Client: The target is Fe2+ transport system protein A from Coriobacteriia.

Target sequence: MTRLNEVAPGTTVRVKGVSGNVRLLTRLSSVGIMPGSTVVVRRNDKHRPVLVFERDTLLAINREEAQHIEVEEVA

Starting antibody Fv: VH: QVQLQQSGAELVRAGSSVKMSCKASGYTSNYYSINWVKQRPGQGLEWIGYIYVRNGKTSYNEKFKGKTTLTVDRSSSTAYMQLRSLTSEDAAVYFCARGPLVIGDDYPGPLLSWGQGTTLTVSS VL: DIQMTQTTSSLSASLGDRVTISCRASQDISGYLNWYQQKPDGTVKLLIYYTDFLGSGVPSRFSGSGSGTDYSLTISNLEHEDIATYFCQQDYSLPLTFGGGTKLEIK

Backbone model:
Amino acid sequence: MTRLNEVAPGTTVRVKGVSGNVRLLTRLSSVGIMPGSTVVVRRNDKHRPVLVFERDTLLAINREEAQHIEVEEVA
Amino acid sequence: QVQLQQSGAELVRAGSSVKMSCKASGYTSNYYSINWVKQRPGQGLEWIGYIYVRNGKTSYNEKFKGKTTLTVDRSSSTAYMQLRSLTSEDAAVYFCARGPLVIGDDYPGPLLSWGQGTTLTVSS
Amino acid sequence: DIQMTQTTSSLSASLGDRVTISCRASQDISGYLNWYQQKPDGTVKLLIYYTDFLGSGVPSRFSGSGSGTDYSLTISNLEHEDIATYFCQQDYSLPLTFGGGTKLEIK
Repeated sequence: MTRLNEVAPGTTVRVKGVSGNVRLLTRLSSVGIMPGSTVVVRRNDKHRPVLVFERDTLLAINREEAQHIEVEEVA
Repeated sequence: QVQLQQSGAELVRAGSSVKMSCKASGYTSNYYSINWVKQRPGQGLEWIGYIYVRNGKTSYNEKFKGKTTLTVDRSSSTAYMQLRSLTSEDAAVYFCARGPLVIGDDYPGPLLSWGQGTTLTVSS
Repeated sequence: DIQMTQTTSSLSASLGDRVTISCRASQDISGYLNWYQQKPDGTVKLLIYYTDFLGSGVPSRFSGSGSGTDYSLTISNLEHEDIATYFCQQDYSLPLTFGGGTKLEIK
């Protein structure tokens, strides 16, 4: 399963779920992201947050959390 | 939809303090920062600092430490900036602006939405 | 602190023109560069973030480019509503810093 912190910039992915702590799902839901959500990875620079764009909203996800977000690339 | 509404213009005597507000509306989440920016007449923009609405965590531009205090009331989604020991150099327009939504911490990011600004005039 | 420089403080152009506003960072900011528009009434809005991504509701005649230390904002087909001051700003590191601004006027 691909993790959000592994996704190249410019790639559109669909969120599948999270691994480990399910409290992450609650926090993602609080910012409008849930399983089935589609996001575009804008930046994924080493040692910096993963920056994603969803529904006209920019979101920064630290790398420690992003490694637990399971995604699939949208064909 | 999402709006930042700032408190009205202030005329305050030199040496005293002022506290201005920035109310965020239209958000369903408190996972964002409110940033403050100073603009003197005919001058550029200076970033003062930010405060996270969720936890009250702050970061200040070193230039403004000692001058400013940022606070937030999470229940009303209102951020406050207090300026103390006012001088003529503090007379400016002060903007609040919202950063991106954040899972984690310490990322102010682009300033996505701006309040209308609060004009501060300092009298002697 | 990262210093942001806009060497052109004032620009005059005609309706329909294409204008380019430049911005230079004192160090490599890896594309963490934003553009803001301040109208004459003082209101400020985000135009471009992360070098070339349009802000919400921003017309496609605005575009951004650049890398490393050198960035630019381009306005195509200039309209009267584009009379404003344009600021670049880096969010690569704290403190956030702005360029000095470029005032655009229509002649």

Consultant: The structures and binding outcomes here are all computational predictions, not experimental measurements. Numbering is sequential along each chain; H: and L: mark the antibody's heavy and light chains, and unprefixed residues are the target's.

Client: What is your best estimate of how H:G104→M affects binding?

Consultant: It weakens it, by this estimate. This CDR-H3 glycine only grazes N62. Methionine reaches R27 and E65 and makes a backbone hydrogen bond to N62, but H:I103 loses E65, and H:S29 loses its hydrogen bond to the backbone of S30. The added bulk may unsettle the loop.

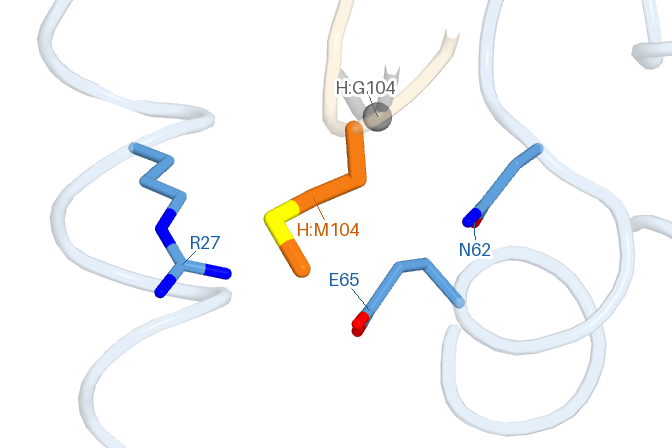
H:G104→M near R27, N62 and E65, with the old side chain gray, the new one orange and target residues blue. Each close-up shows one of several predicted models, with close polar atoms joined by dashes; the text counts only contacts that most of the models share.

Client: Is binding preserved in the H:P100→F mutant?

Consultant: Yes, essentially preserved in the model. The CDR-H3 proline rests on L58, and phenylalanine extends that to L51 and A60. However, H:P110 leaves L58 and the heavy chain lets go of S30, so gains and losses may cancel.

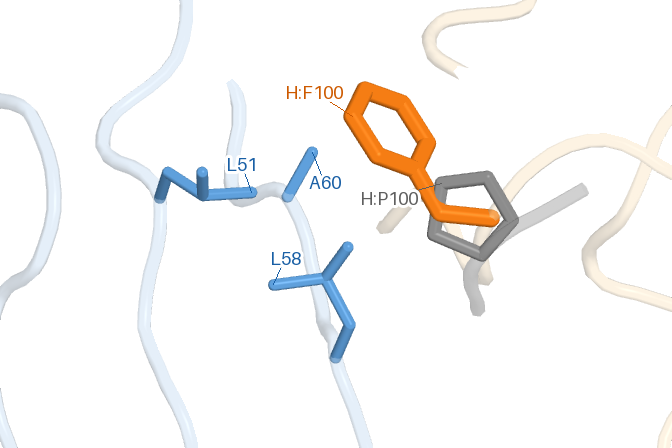
H:P100→F with L51, L58 and A60.

Client: Is the interaction likely to be reinforced by L:F53→G?

Consultant: No, likely left as is. The CDR-L2 ring lies against R42 and the target's F53, whereas glycine scarcely reaches R42. L:Y49 shifts from L58 to R42 and the L:G31 backbone bonds to R43, which may compensate.

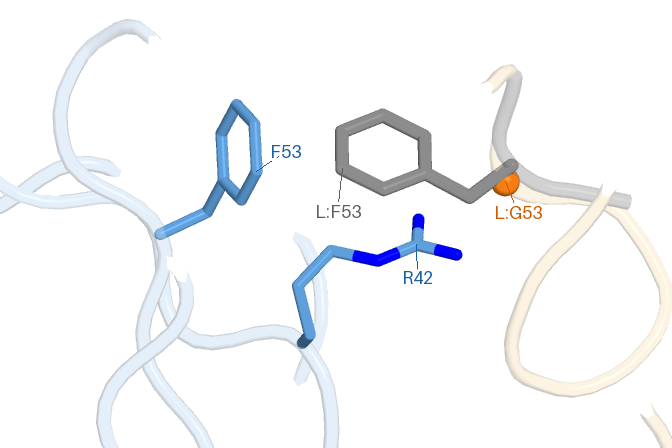
L:F53→G with R42 and F53.

Client: How does L:S56→R fare against the parent?

Consultant: About equally, by prediction. A hydrogen bond from CDR-L2 to D56 becomes a salt bridge, but L:Y32 loses its packing on R43, and L:Y50 on L58, perhaps offsetting the charge pairing.

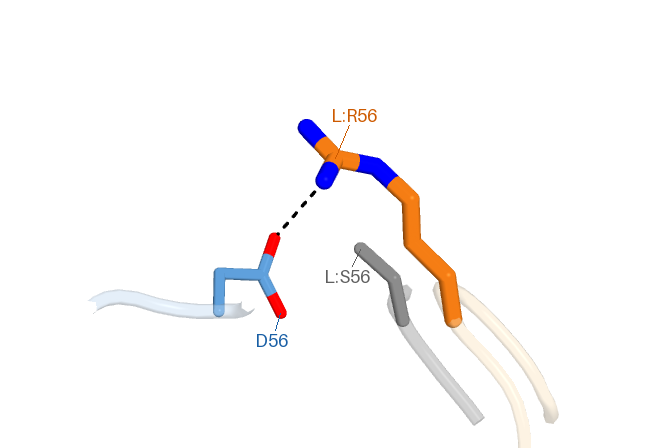
L:S56→R with D56.

Client: Is H:G104→V better, worse or the same for binding?

Consultant: Worse, as modeled. Valine presses on N62, while H:I103 loses both its backbone bond to N62 and its contact with E65. The H:S29 bond goes too. Since long and branched side chains both do poorly, the loop probably needs glycine's smallness or flexibility.

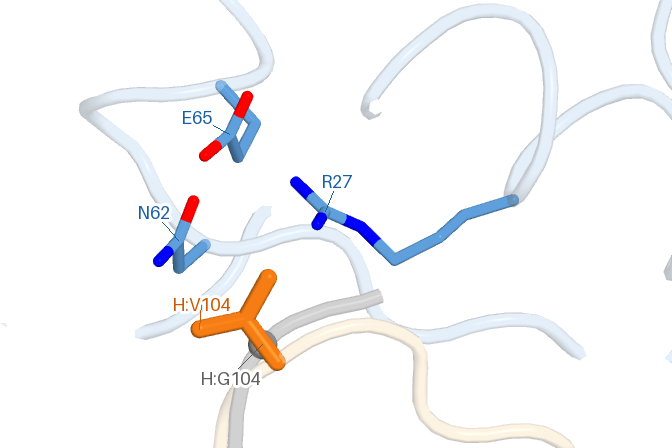
H:G104→V with R27, N62 and E65.

Client: What is the expected outcome of H:Y31→K?

Consultant: Probably unchanged binding. The CDR-H1 tyrosine covers R27, S30 and V31 on a target helix, and lysine keeps only V31. The H:S29 bond is lost and H:L112 picks up L58. The ring's coverage seems dispensable.

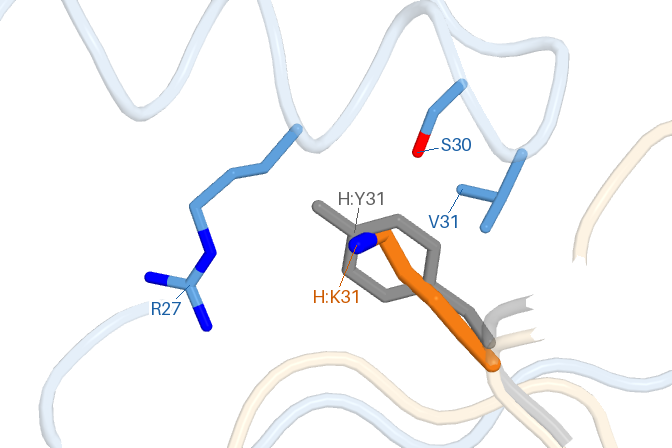
H:Y31→K with R27, S30 and V31.

Client: Would you estimate that L:Y50→F strengthens, weakens or preserves binding?

Consultant: Strengthens, by this estimate, so this mutant becomes the parent. In CDR-L2, phenylalanine keeps tyrosine's packing on R42, L51 and L58 and adds R43, though a backbone hydrogen bond to R42 disappears. Leucines and arginine stems offer a greasy surface, which plausibly prefers a side chain without the hydroxyl.

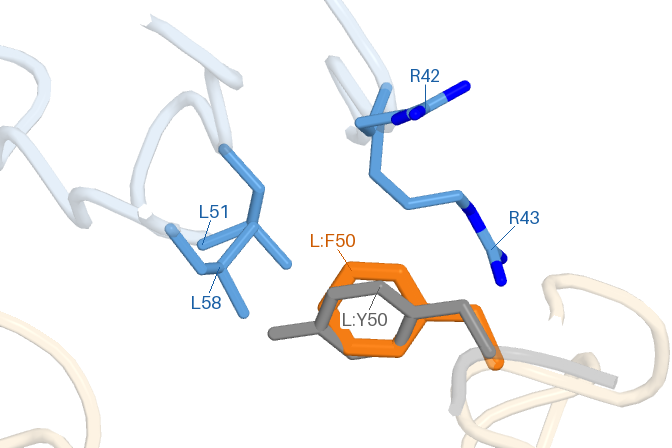
L:Y50→F with R42, R43, L51 and L58.

Client: Does the L:Y49→E mutant retain binding?

Consultant: Yes, it is predicted to stay about level. This framework position trades packing on L58 for a salt bridge with R42, and L:F50 loses R43. The charge pair may merely repay the lost packing.

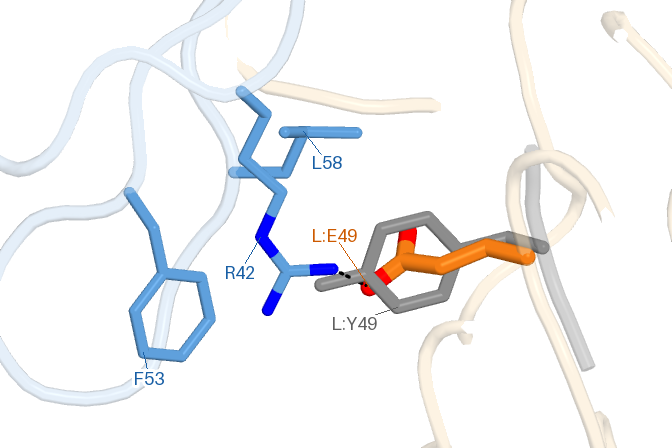
L:Y49→E with R42, F53 and L58.

Client: Is H:Y31→F likely to reinforce the interaction?

Consultant: No, it likely makes little difference. Phenylalanine covers R27, S30 and V31 just as tyrosine does, suggesting the hydroxyl adds little. The H:S29 bond drops out without evident cost.

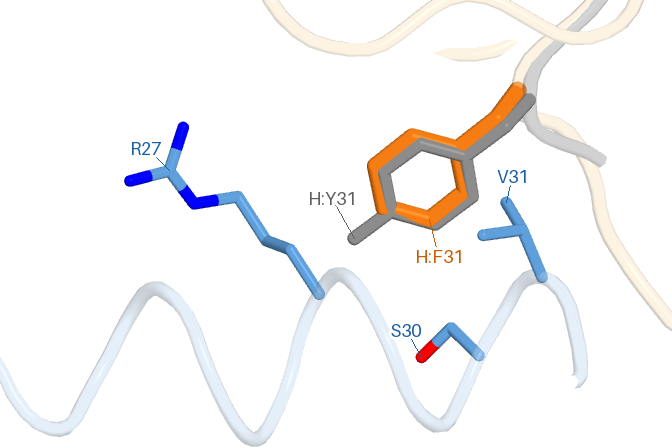
H:Y31→F with R27, S30 and V31.

Client: How does H:Y31→N compare with the parent?

Consultant: It fares about equally in the prediction. Asparagine gives up the ring's hold on the helix and makes no lasting target contact, so this position apparently contributes little.

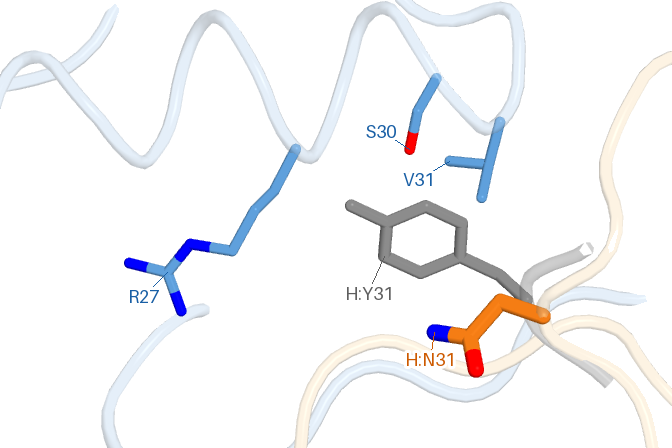
H:Y31→N with R27, S30 and V31.

Client: Is H:L101→I better, worse or the same?

Consultant: The same, as computed. Like leucine, isoleucine sits against V31 and L59 and pairs its CDR-H3 backbone with L58 and A60 on a target strand. It adds T57, while H:S29 and H:Y31 release S30. Either hydrophobic shape seems to fit.

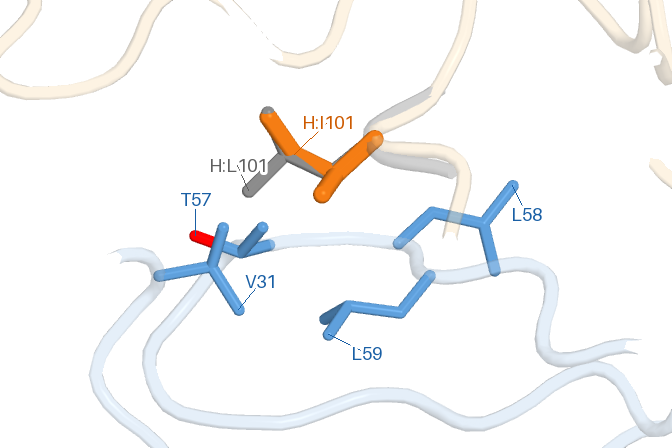
H:L101→I with V31, T57, L58 and L59.

Client: What binding outcome do you expect from L:Y92→L?

Consultant: Probably no change. In CDR-L3, leucine keeps both tyrosine's packing on R48 and the backbone hydrogen bond to it. Neither appears to require an aromatic ring.

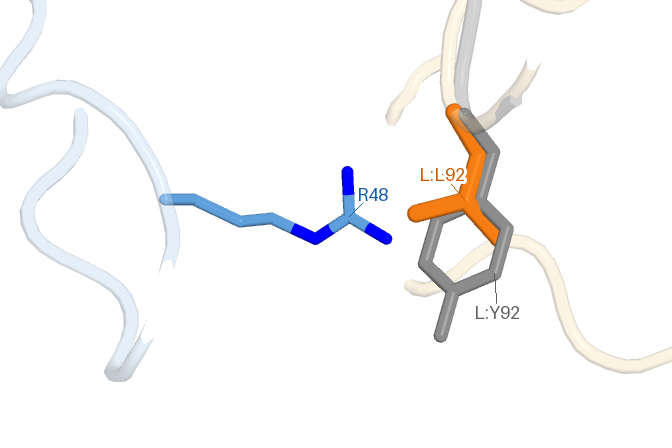
L:Y92→L with R48.

Client: What is your estimate for L:F53→N?

Consultant: It strengthens binding, by this estimate, and is carried forward as the parent. The ring only packs on R42, while asparagine also hydrogen-bonds to it. L:Y49 gains contact with R42 too, and H:R98 bonds to T57. Since glycine brings no gain, a polar partner for the arginine probably matters more than removing the ring.

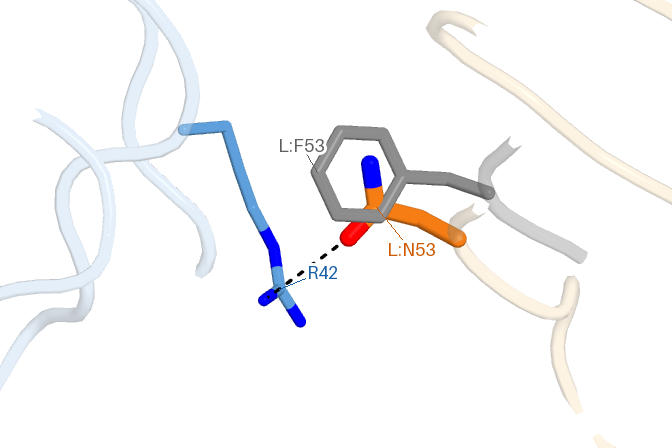
L:F53→N with R42.

Client: Is binding preserved with L:F50→L?

Consultant: Preserved and improved, the model predicts, making this the new parent. Leucine keeps R43 and L51 but gives up R42 and L58, while L:Y49 gains the target's F53. The contacts alone don't explain the improvement; a smaller nonpolar side chain may let its neighbors settle better.

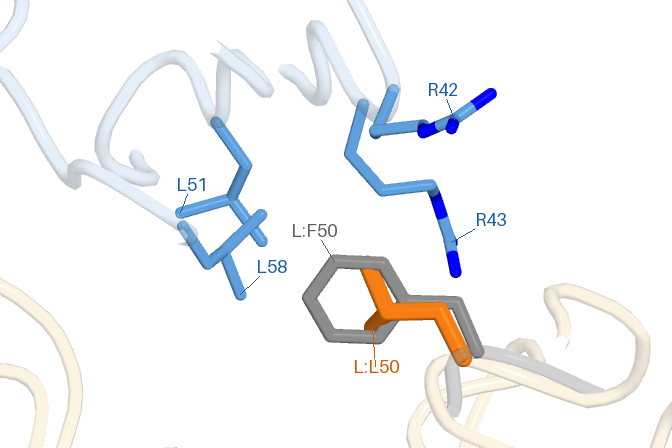
L:F50→L with R42, R43, L51 and L58.

Client: Is L:N53→E likely to reinforce the interaction?

Consultant: No, likely left as is, so asparagine stays. Glutamate still packs on R42 and turns the hydrogen bond into a salt bridge. L:L50 gains R42, while L:Y49 loses the target's F53. A neutral polar partner seems to serve as well as a charged one.

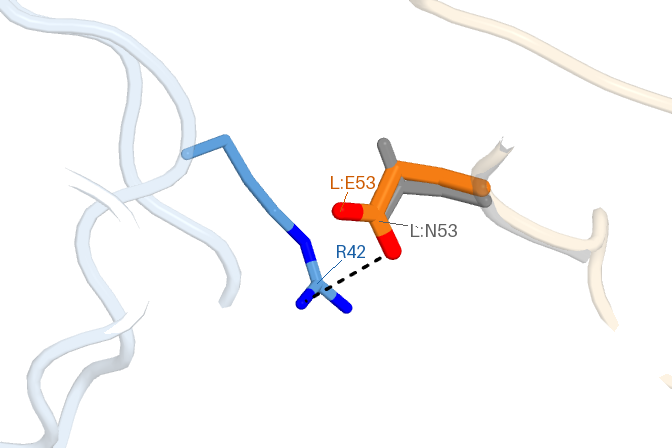
L:N53→E with R42.

Client: Which design is best overall?

Consultant: The one carrying L:Y50→L/L:F53→N. It is predicted to bind far better than the start, with a confidently modeled interface.

Final sequence: VH: QVQLQQSGAELVRAGSSVKMSCKASGYTSNYYSINWVKQRPGQGLEWIGYIYVRNGKTSYNEKFKGKTTLTVDRSSSTAYMQLRSLTSEDAAVYFCARGPLVIGDDYPGPLLSWGQGTTLTVSS VL: DIQMTQTTSSLSASLGDRVTISCRASQDISGYLNWYQQKPDGTVKLLIYLTDNLGSGVPSRFSGSGSGTDYSLTISNLEHEDIATYFCQQDYSLPLTFGGGTKLEIK

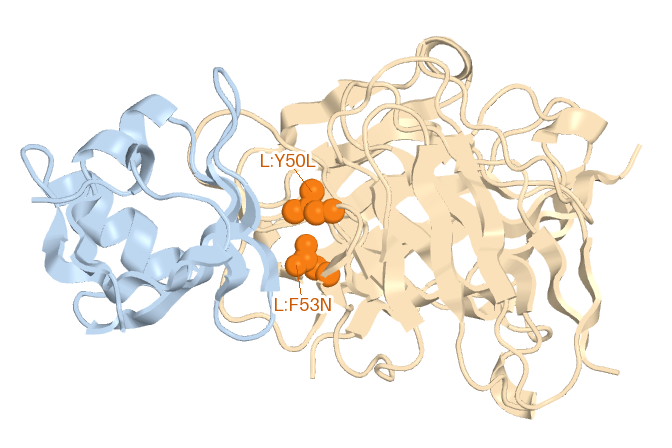
The final complex, target in pale blue and antibody in pale orange, with side chains that differ from the start as orange spheres.

Client: What does this target want from a binder?

Consultant: The predictions favor a CDR-H3 that pairs its backbone with L58, A60 and N62, with hydrophobic side chains at H:101 and H:103 against V31 and its neighbors. H:P100, H:Y107 and H:P110 cover the patch formed by L51, L58 and A60, and the light chain holds R43, D45 and R48 through L:Y32 and backbone bonds.

The modeled gains come from CDR-L2: a modest nonpolar side chain at L:50, against R43 and L51, and a hydrogen-bond acceptor at L:53, facing R42. H:31 tolerates varied side chains, L:92 takes leucine as readily as tyrosine, and salt bridges from L:49, L:53 or L:56 offer no predicted advantage over the residues they replace. Keep glycine at H:104 and avoid bulk there, since both larger replacements are predicted to weaken binding.